# Minibinder design review: a START-like domain target

The target is a START-like domain-containing protein from Bacteroidota.

Target sequence: MDRKKFKVEFLFRASPKIVYSFLSTPDNLTRWFCDDCNLVDGQFSFDWEGNEEIAFLLESQEDSYLRLQWEDFPDEYLEYKMSRSEVTAETILEITAFCDEDEVEEEKDFWATQMESLRRAMGG

Starting binder: MEEVLEKLKGVEVIFKEVPYEAYPDAFLYRPSEKAIEFVLERVVKVVEKQPIKKVKIKRYKARGYRVGFFNEEGKFIMRMHVDTPAEYFIPN

A model of the two together, with the target as the first chain:
């Protein structure tokens, strides 16, 4: 069974600046993504129920782009791209991630659940 | 173990096999019955708090599990990471 790269997109009323802050700042990440978070020297520590996951910040551009490398899957990454729709002025968030090839649809559903939590955390 | 399984009656519990190529560290050790009971006890705590139809459990890292929870509609709504005491795993 192979690991598959997949992409999902979501729309937010919040500006790219606000979305970026909720994807990159420990205090904001704990409002939707994880139970506890620290960022030290480009290293994220995410905690869920006392279980830690480490990710390295590989690349970022303020308000537009983040790429994280998971410690446990060093050939894989989590990538966020943010842009404005020219038509609606909504923020387009494109997420690139990896999962087992037989779990792609389940993982997309999970991302949709997490993005609803992000939307609520940002105030709707 | 029997008490834990009774509390999960009506919930589909799947232990998913993981491939060596993607999860090589999961093949360094095998879980004892205590490791399995440990992760299921954590699952019970979640199932008791909200409606869950299915749980998918797979090995993660050398001595742990990652658990996905699916609601009555079949939607993947929660993920839990379980680091199990190392002594509950047996070297291969």
């Amino acid at each position: 069974m192979d690991r598959k790269k997949f992409k999902v997109e979501f729309l937010f009323r919040a500006s790219p600046k606000i979305v970026y802050s909720f994807l990159s700042t420990p205090d904001n990440l704990t409002r939707w993504f994880c139970d506890d978070c620290n960022l030290v020297d480009g290293q994220f520590s995410f905690d869920w129920e006392g279980n830690e996951e480490i990710a390295f910040l590989l690349e970022s551009q303020e308000d537009s782009y983040l790429r994280l490398q998971w410690e446990d899957f060093p050939d894989e990454y989590l990538e966020y791209k943010m842009s404005r729709s020219e038509v609606t002025a909504e923020t387009i968030l494109e997420i690139t991630a990896f999962c087992d090839e037989d779990e792609v649809e389940e993982e997309k559903d999970f991302w949709a659940t997490q993005m609803e939590s992000l939307r609520r955390a940002m105030g709707g | 173990m029997e008490e834990v399984l009774e509390k999960l009656k009506g919930v589909e519990v799947i232990f998913k096999e993981v491939p060596y190529e993607a999860y090589p560290d999961a093949f360094l050790y095998r879980p004892s019955e205590k490791a399995i009971e440990f992760v299921l006890e954590r699952v019970v705590k979640v199932v008791e708090k909200q409606p869950i139809k299915k749980v998918k459990i797979k090995r993660y890292k050398a001595r742990g599990y990652r658990v996905g929870f699916f609601n009555e509609e079949g939607k993947f709504i929660m993920r839990m990471h379980v680091d199990t005491p190392a002594e509950y795993f047996i070297p291969n």

All structures and binding outcomes here are computed predictions, not measurements.

## Trial 1

Mutating the binder's phenylalanine 76 to leucine is predicted to strengthen binding. Both versions of this loop residue rest against the target's helical Glu106 and Phe110, so the smaller one may simply fit better. Among other shifts, binder Lys75 now reaches target Asp109. This design becomes the parent, the best so far and the base for further mutations.

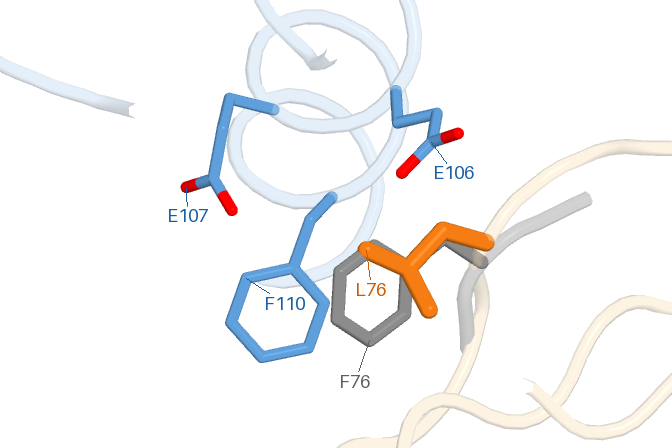
Phenylalanine 76 (gray) to leucine (orange), with target Glu106, Glu107 and Phe110 in blue. In every panel, a dashed line is a polar contact in that particular model; some don't hold up in repeat predictions, and the text doesn't count them.

## Trial 2

Changing aspartate 25 to asparagine, in the binder's second helix, is predicted to be neutral. Neither residue keeps a contact with the target, which probably explains why removing the charge matters little. The parent stays.

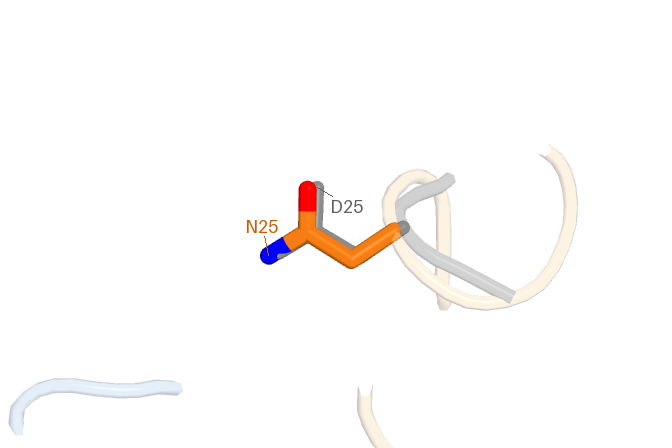
Aspartate 25 to asparagine, with no target residue near enough to draw.

## Trial 3

With arginine 79 to lysine, in the binder's fifth strand, predicted binding is stronger. The salt bridge to target Glu107 and the contact with Phe110 both survive. The gain may arise elsewhere, as binder Val46 and Lys49 now engage target Glu49, the latter through a salt bridge. Lys79 joins Leu76 in the parent.

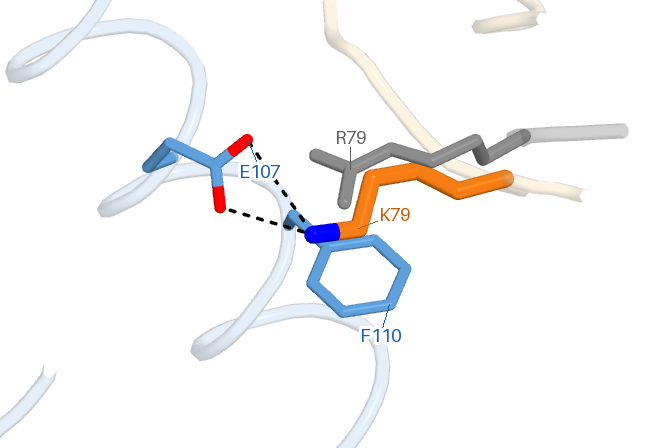
Arginine 79 to lysine, beside target Glu107 and Phe110.

## Trial 4

The loop mutation tyrosine 23 to methionine is expected to hurt badly. Tyrosine hydrogen-bonds to target Arg3 and Asp100 and lies against Phe73 and Asp100. Methionine, with neither ring nor hydroxyl, holds no lasting contact. The parent keeps Tyr23.

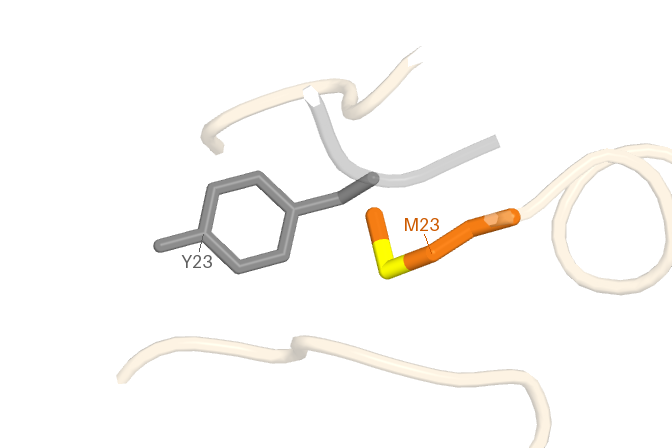
Tyrosine 23 to methionine, with the old binder overlaid on the new pose and no target residue close enough to show.

## Trial 5

The modelled interaction gets weaker on changing leucine 76 to proline. Proline still meets target Glu106 and Phe110, adding Asp109 and a backbone hydrogen bond to Thr113, while binder Lys75 loses Asp109. Its rigid backbone may distort the loop enough to outweigh the additions. Leu76 stays.

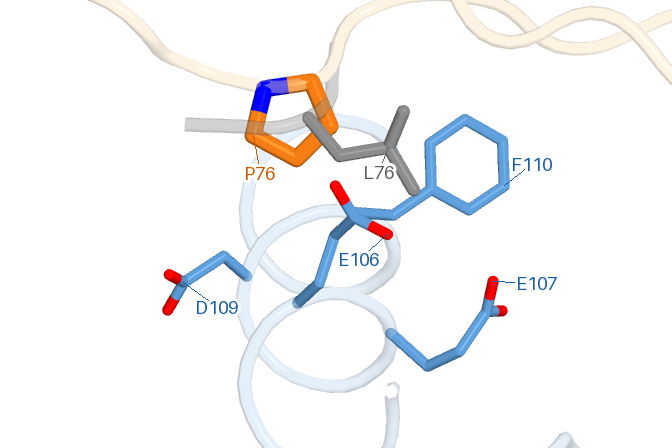
Leucine 76 to proline, with target Glu106, Glu107, Asp109 and Phe110.

## Trial 6

In the binder's fourth strand, arginine 66 to tyrosine leaves predicted binding about the same. A salt bridge to target Glu53 gives way to a glancing contact with Glu107, suggesting that this bridge is dispensable. The parent is unchanged.

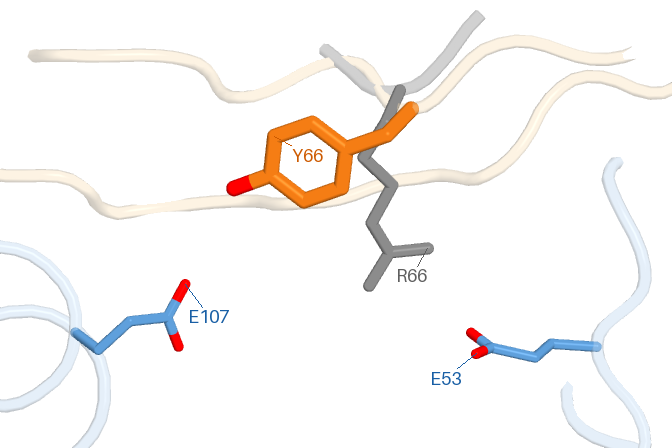
Arginine 66 to tyrosine, with target Glu53 and Glu107.

## Trial 7

Isoleucine 77 to leucine, in the fifth strand, is predicted to be deleterious. Isoleucine sits against target Thr113, whereas leucine only grazes Phe110. Other losses include the salt bridge from binder Lys56 to target Glu103. Isoleucine's branch near the backbone suits a strand and may help seat the binder, and the parent retains it.

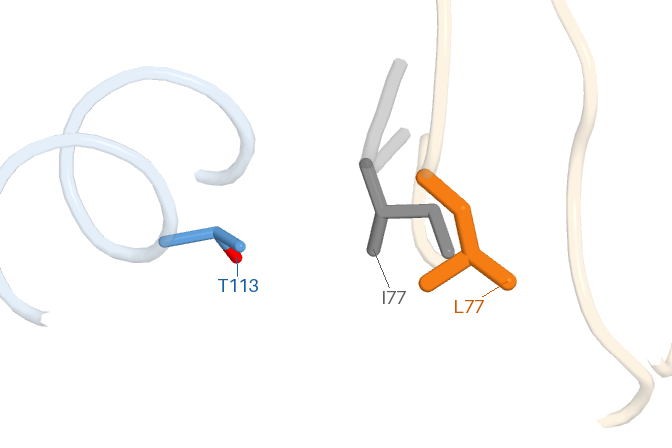
Isoleucine 77 to leucine, near target Thr113.

## Trial 8

Tyrosine 60 to phenylalanine, in the third strand, is expected to make little difference. The hydrogen bond to target Asp72 disappears, but the ring still lies against Asp72 and Phe73, so the hydroxyl appears to add little. The mutation is not kept.

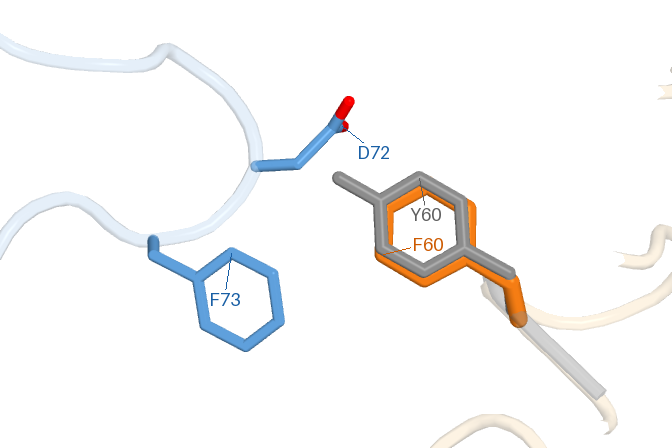
Tyrosine 60 to phenylalanine, beside target Asp72 and Phe73.

## Trial 9

Predicted binding is weaker with aspartate 83 to tyrosine, in the fifth strand. Either residue merely brushes target Asn51, so the local contact does not explain the result. The cost may be indirect: binder Val46 and Met80 lose target Glu49, and binder Tyr60 no longer rests against target Asp72. Asp83 remains.

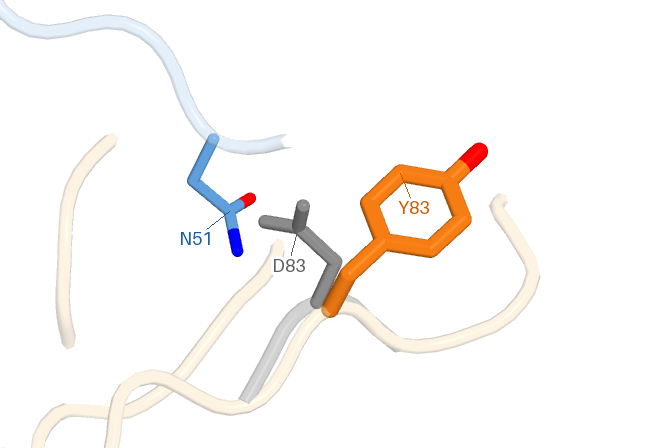
Aspartate 83 to tyrosine near target Asn51, with the old binder overlaid on the new pose.

## Trial 10

Methionine 78 to lysine, on the same strand, is predicted to be neutral. Lysine preserves the contact with target Glu49 and adds a salt bridge to it. Binder Lys49 already pairs with that carboxylate, perhaps leaving little to gain. The parent keeps Met78.

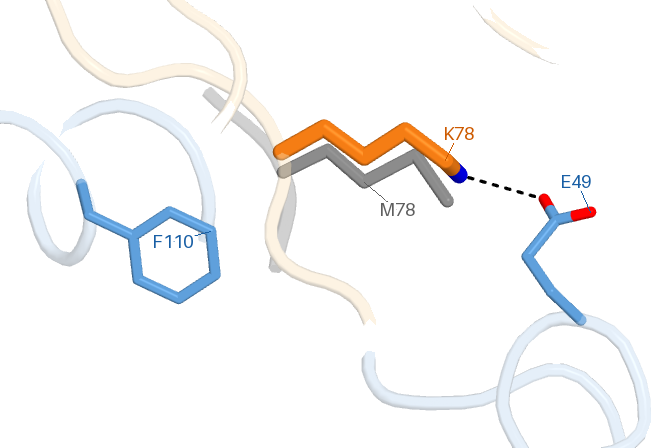
Methionine 78 to lysine, with target Glu49 and Phe110.

## Trial 11

The modelled interaction holds roughly steady with methionine 80 to isoleucine. This fifth-strand side chain exchanges target Glu49 for Trp48, apparently an even trade. The parent stays.

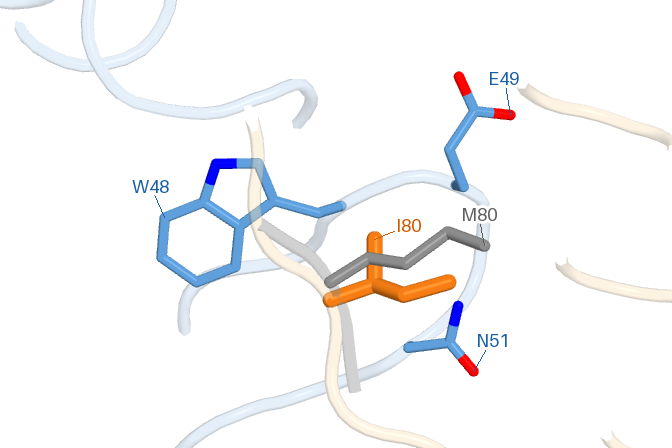
Methionine 80 to isoleucine, with target Trp48, Glu49 and Asn51.

## Trial 12

Lysine 56 to tyrosine, in the third strand, is predicted to weaken binding sharply. Lysine forms salt bridges with target Glu103 and Glu106, while tyrosine only skims Glu106. Binder Lys16 also loses its bridge to target Asp100. This acidic patch seems to need a positive partner, and Lys56 is retained.

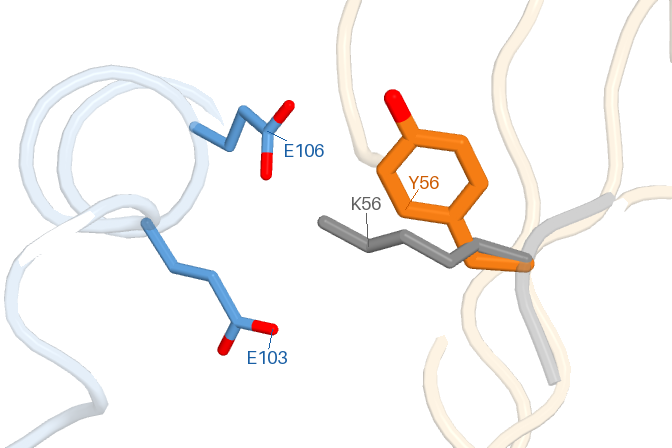
Lysine 56 to tyrosine, beside target Glu103 and Glu106.

## Trial 13

Changing tyrosine 23 to lysine is expected to hurt. Lysine leans against target Asp72 and hydrogen-bonds to its backbone, abandoning Arg3, Phe73 and Asp100. As with methionine, losing the tyrosine's network is the likely cost, though the new contacts may soften it. Tyr23 stays.

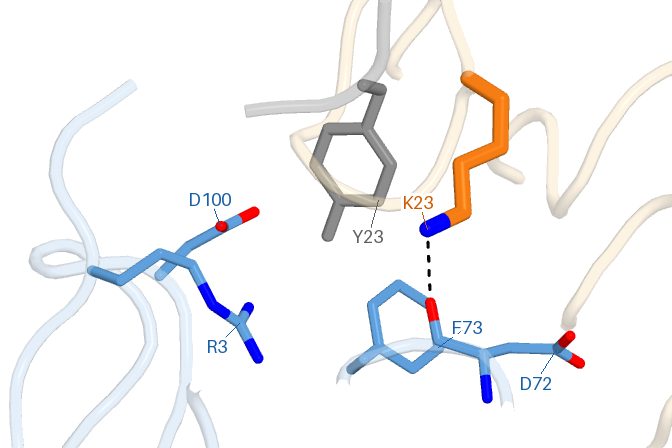
Tyrosine 23 to lysine, with target Arg3, Asp72, Phe73 and Asp100.

## Trial 14

In the same loop, alanine 22 to isoleucine is predicted to be deleterious. Both residues touch target Arg3, and the only loss is between binder Val46 and target Glu49. The contacts offer no clear explanation, although the added bulk may be awkward here. The parent keeps Ala22.

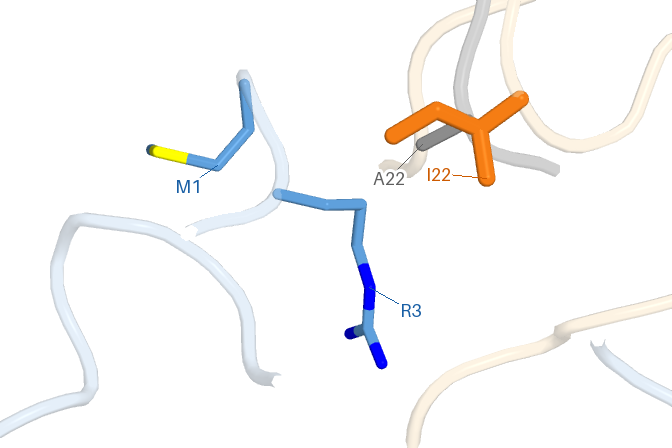
Alanine 22 to isoleucine, near target Met1 and Arg3.

## Trial 15

With methionine 80 to tyrosine, the modelled interaction gets stronger. Methionine reaches only target Glu49, while tyrosine spans Trp48, Glu49 and Asn51. New hydrogen bonds also link binder Arg42 to target Asn51 and, through backbone, binder His81 to target Glu53. The broad ring plausibly covers a surface that methionine and isoleucine each reach only in part. Tyr80 enters the parent.

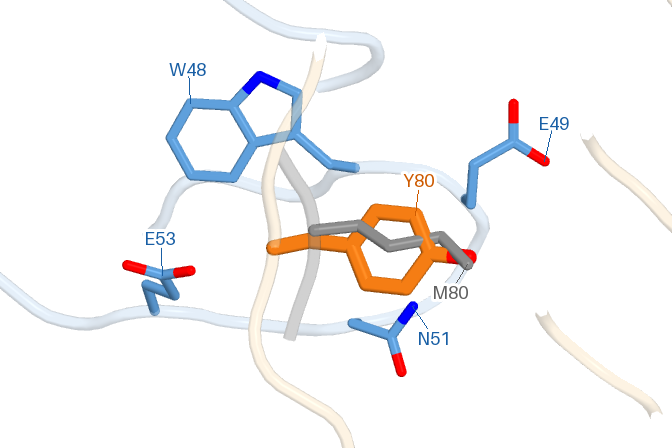
Methionine 80 to tyrosine, with target Trp48, Glu49, Asn51 and Glu53.

## Trial 16

On this parent, isoleucine 77 to leucine is predicted to weaken binding greatly. Isoleucine now makes only faint contact with target Phe110, Thr113 and Gln114, and leucine with Phe110 alone. Yet binder Lys56, Lys75 and Leu76 lose their respective contacts with target Glu103, Asp109 and Glu106. This again suggests that Ile77 positions other residues, and it is kept.

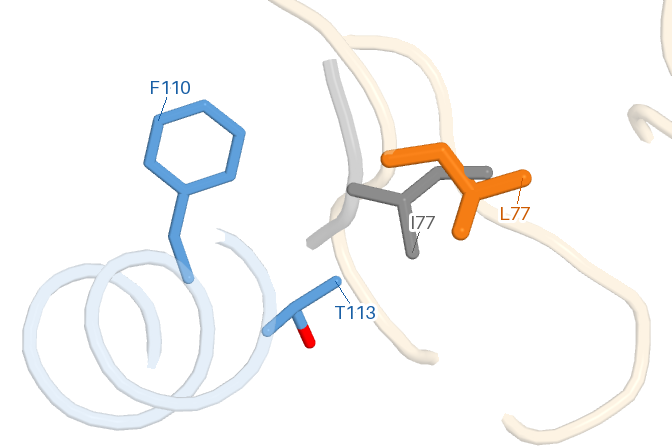
Isoleucine 77 to leucine, with target Phe110 and Thr113.

## Trial 17

Predicted binding is weaker after changing phenylalanine 70 to glutamine in the fourth strand. A hydrogen bond to target Glu106 replaces the ring's packing against that residue, and binder Lys16 loses its salt bridges to target Asp100 and Glu103. The new bond apparently cannot repay those losses. Phe70 stays.

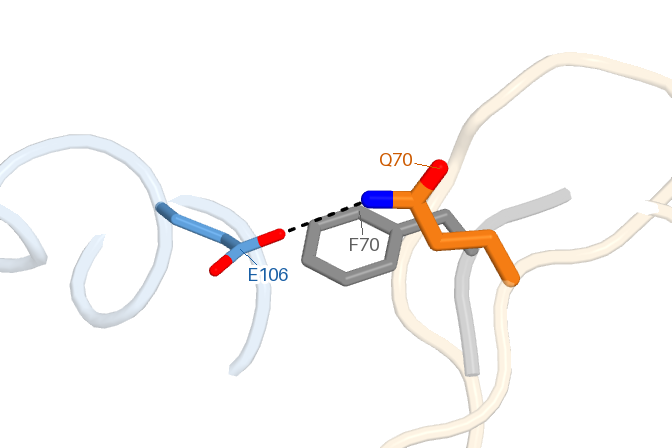
Phenylalanine 70 to glutamine, beside target Glu106.

## The resulting design

The best design comes from trial 15 and combines phenylalanine 76 to leucine, arginine 79 to lysine and methionine 80 to tyrosine. Its predicted binding is far stronger than the starting binder's, and its interface is modelled with confidence.

Final binder: MEEVLEKLKGVEVIFKEVPYEAYPDAFLYRPSEKAIEFVLERVVKVVEKQPIKKVKIKRYKARGYRVGFFNEEGKLIMKYHVDTPAEYFIPN

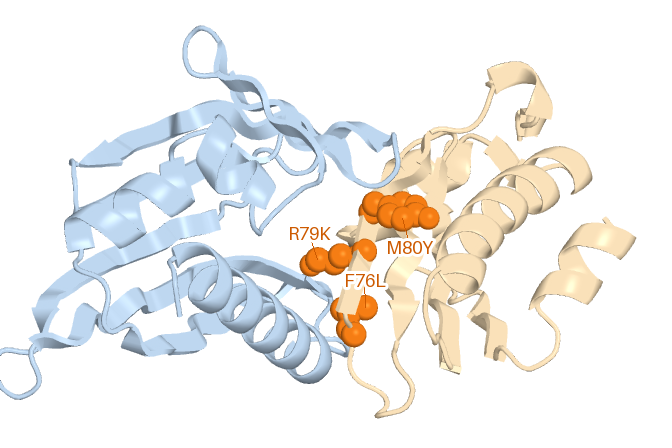
The final complex, with the target pale blue, the binder pale orange and the mutated side chains as orange spheres.

## What this target wants

The predictions favor positive side chains facing the target's acidic stretch from Asp100 to Asp109, supplied by binder Lys16, Lys56, Lys58, Lys75 and Lys79. The evidence for charge is clearest at 56, and lysine is preferred to arginine at 79. Salt bridges do not all count equally: removing one at binder position 66 or adding one at 78 is predicted to be neutral.

They also favor aromatic rings at particular binder sites: Tyr23 by target Arg3, Phe73 and Asp100, Tyr80 across target Trp48, Glu49 and Asn51, and Phe70 against target Glu106. At binder position 60, tyrosine and phenylalanine serve about equally. Along the target helix bearing Phe110, the preferred binder pair is Leu76 and Ile77.

The binder changes to avoid, on these predictions, are methionine or lysine at 23, tyrosine at 56 or 83, isoleucine at 22, glutamine at 70, proline at 76 and even the seemingly conservative leucine at 77.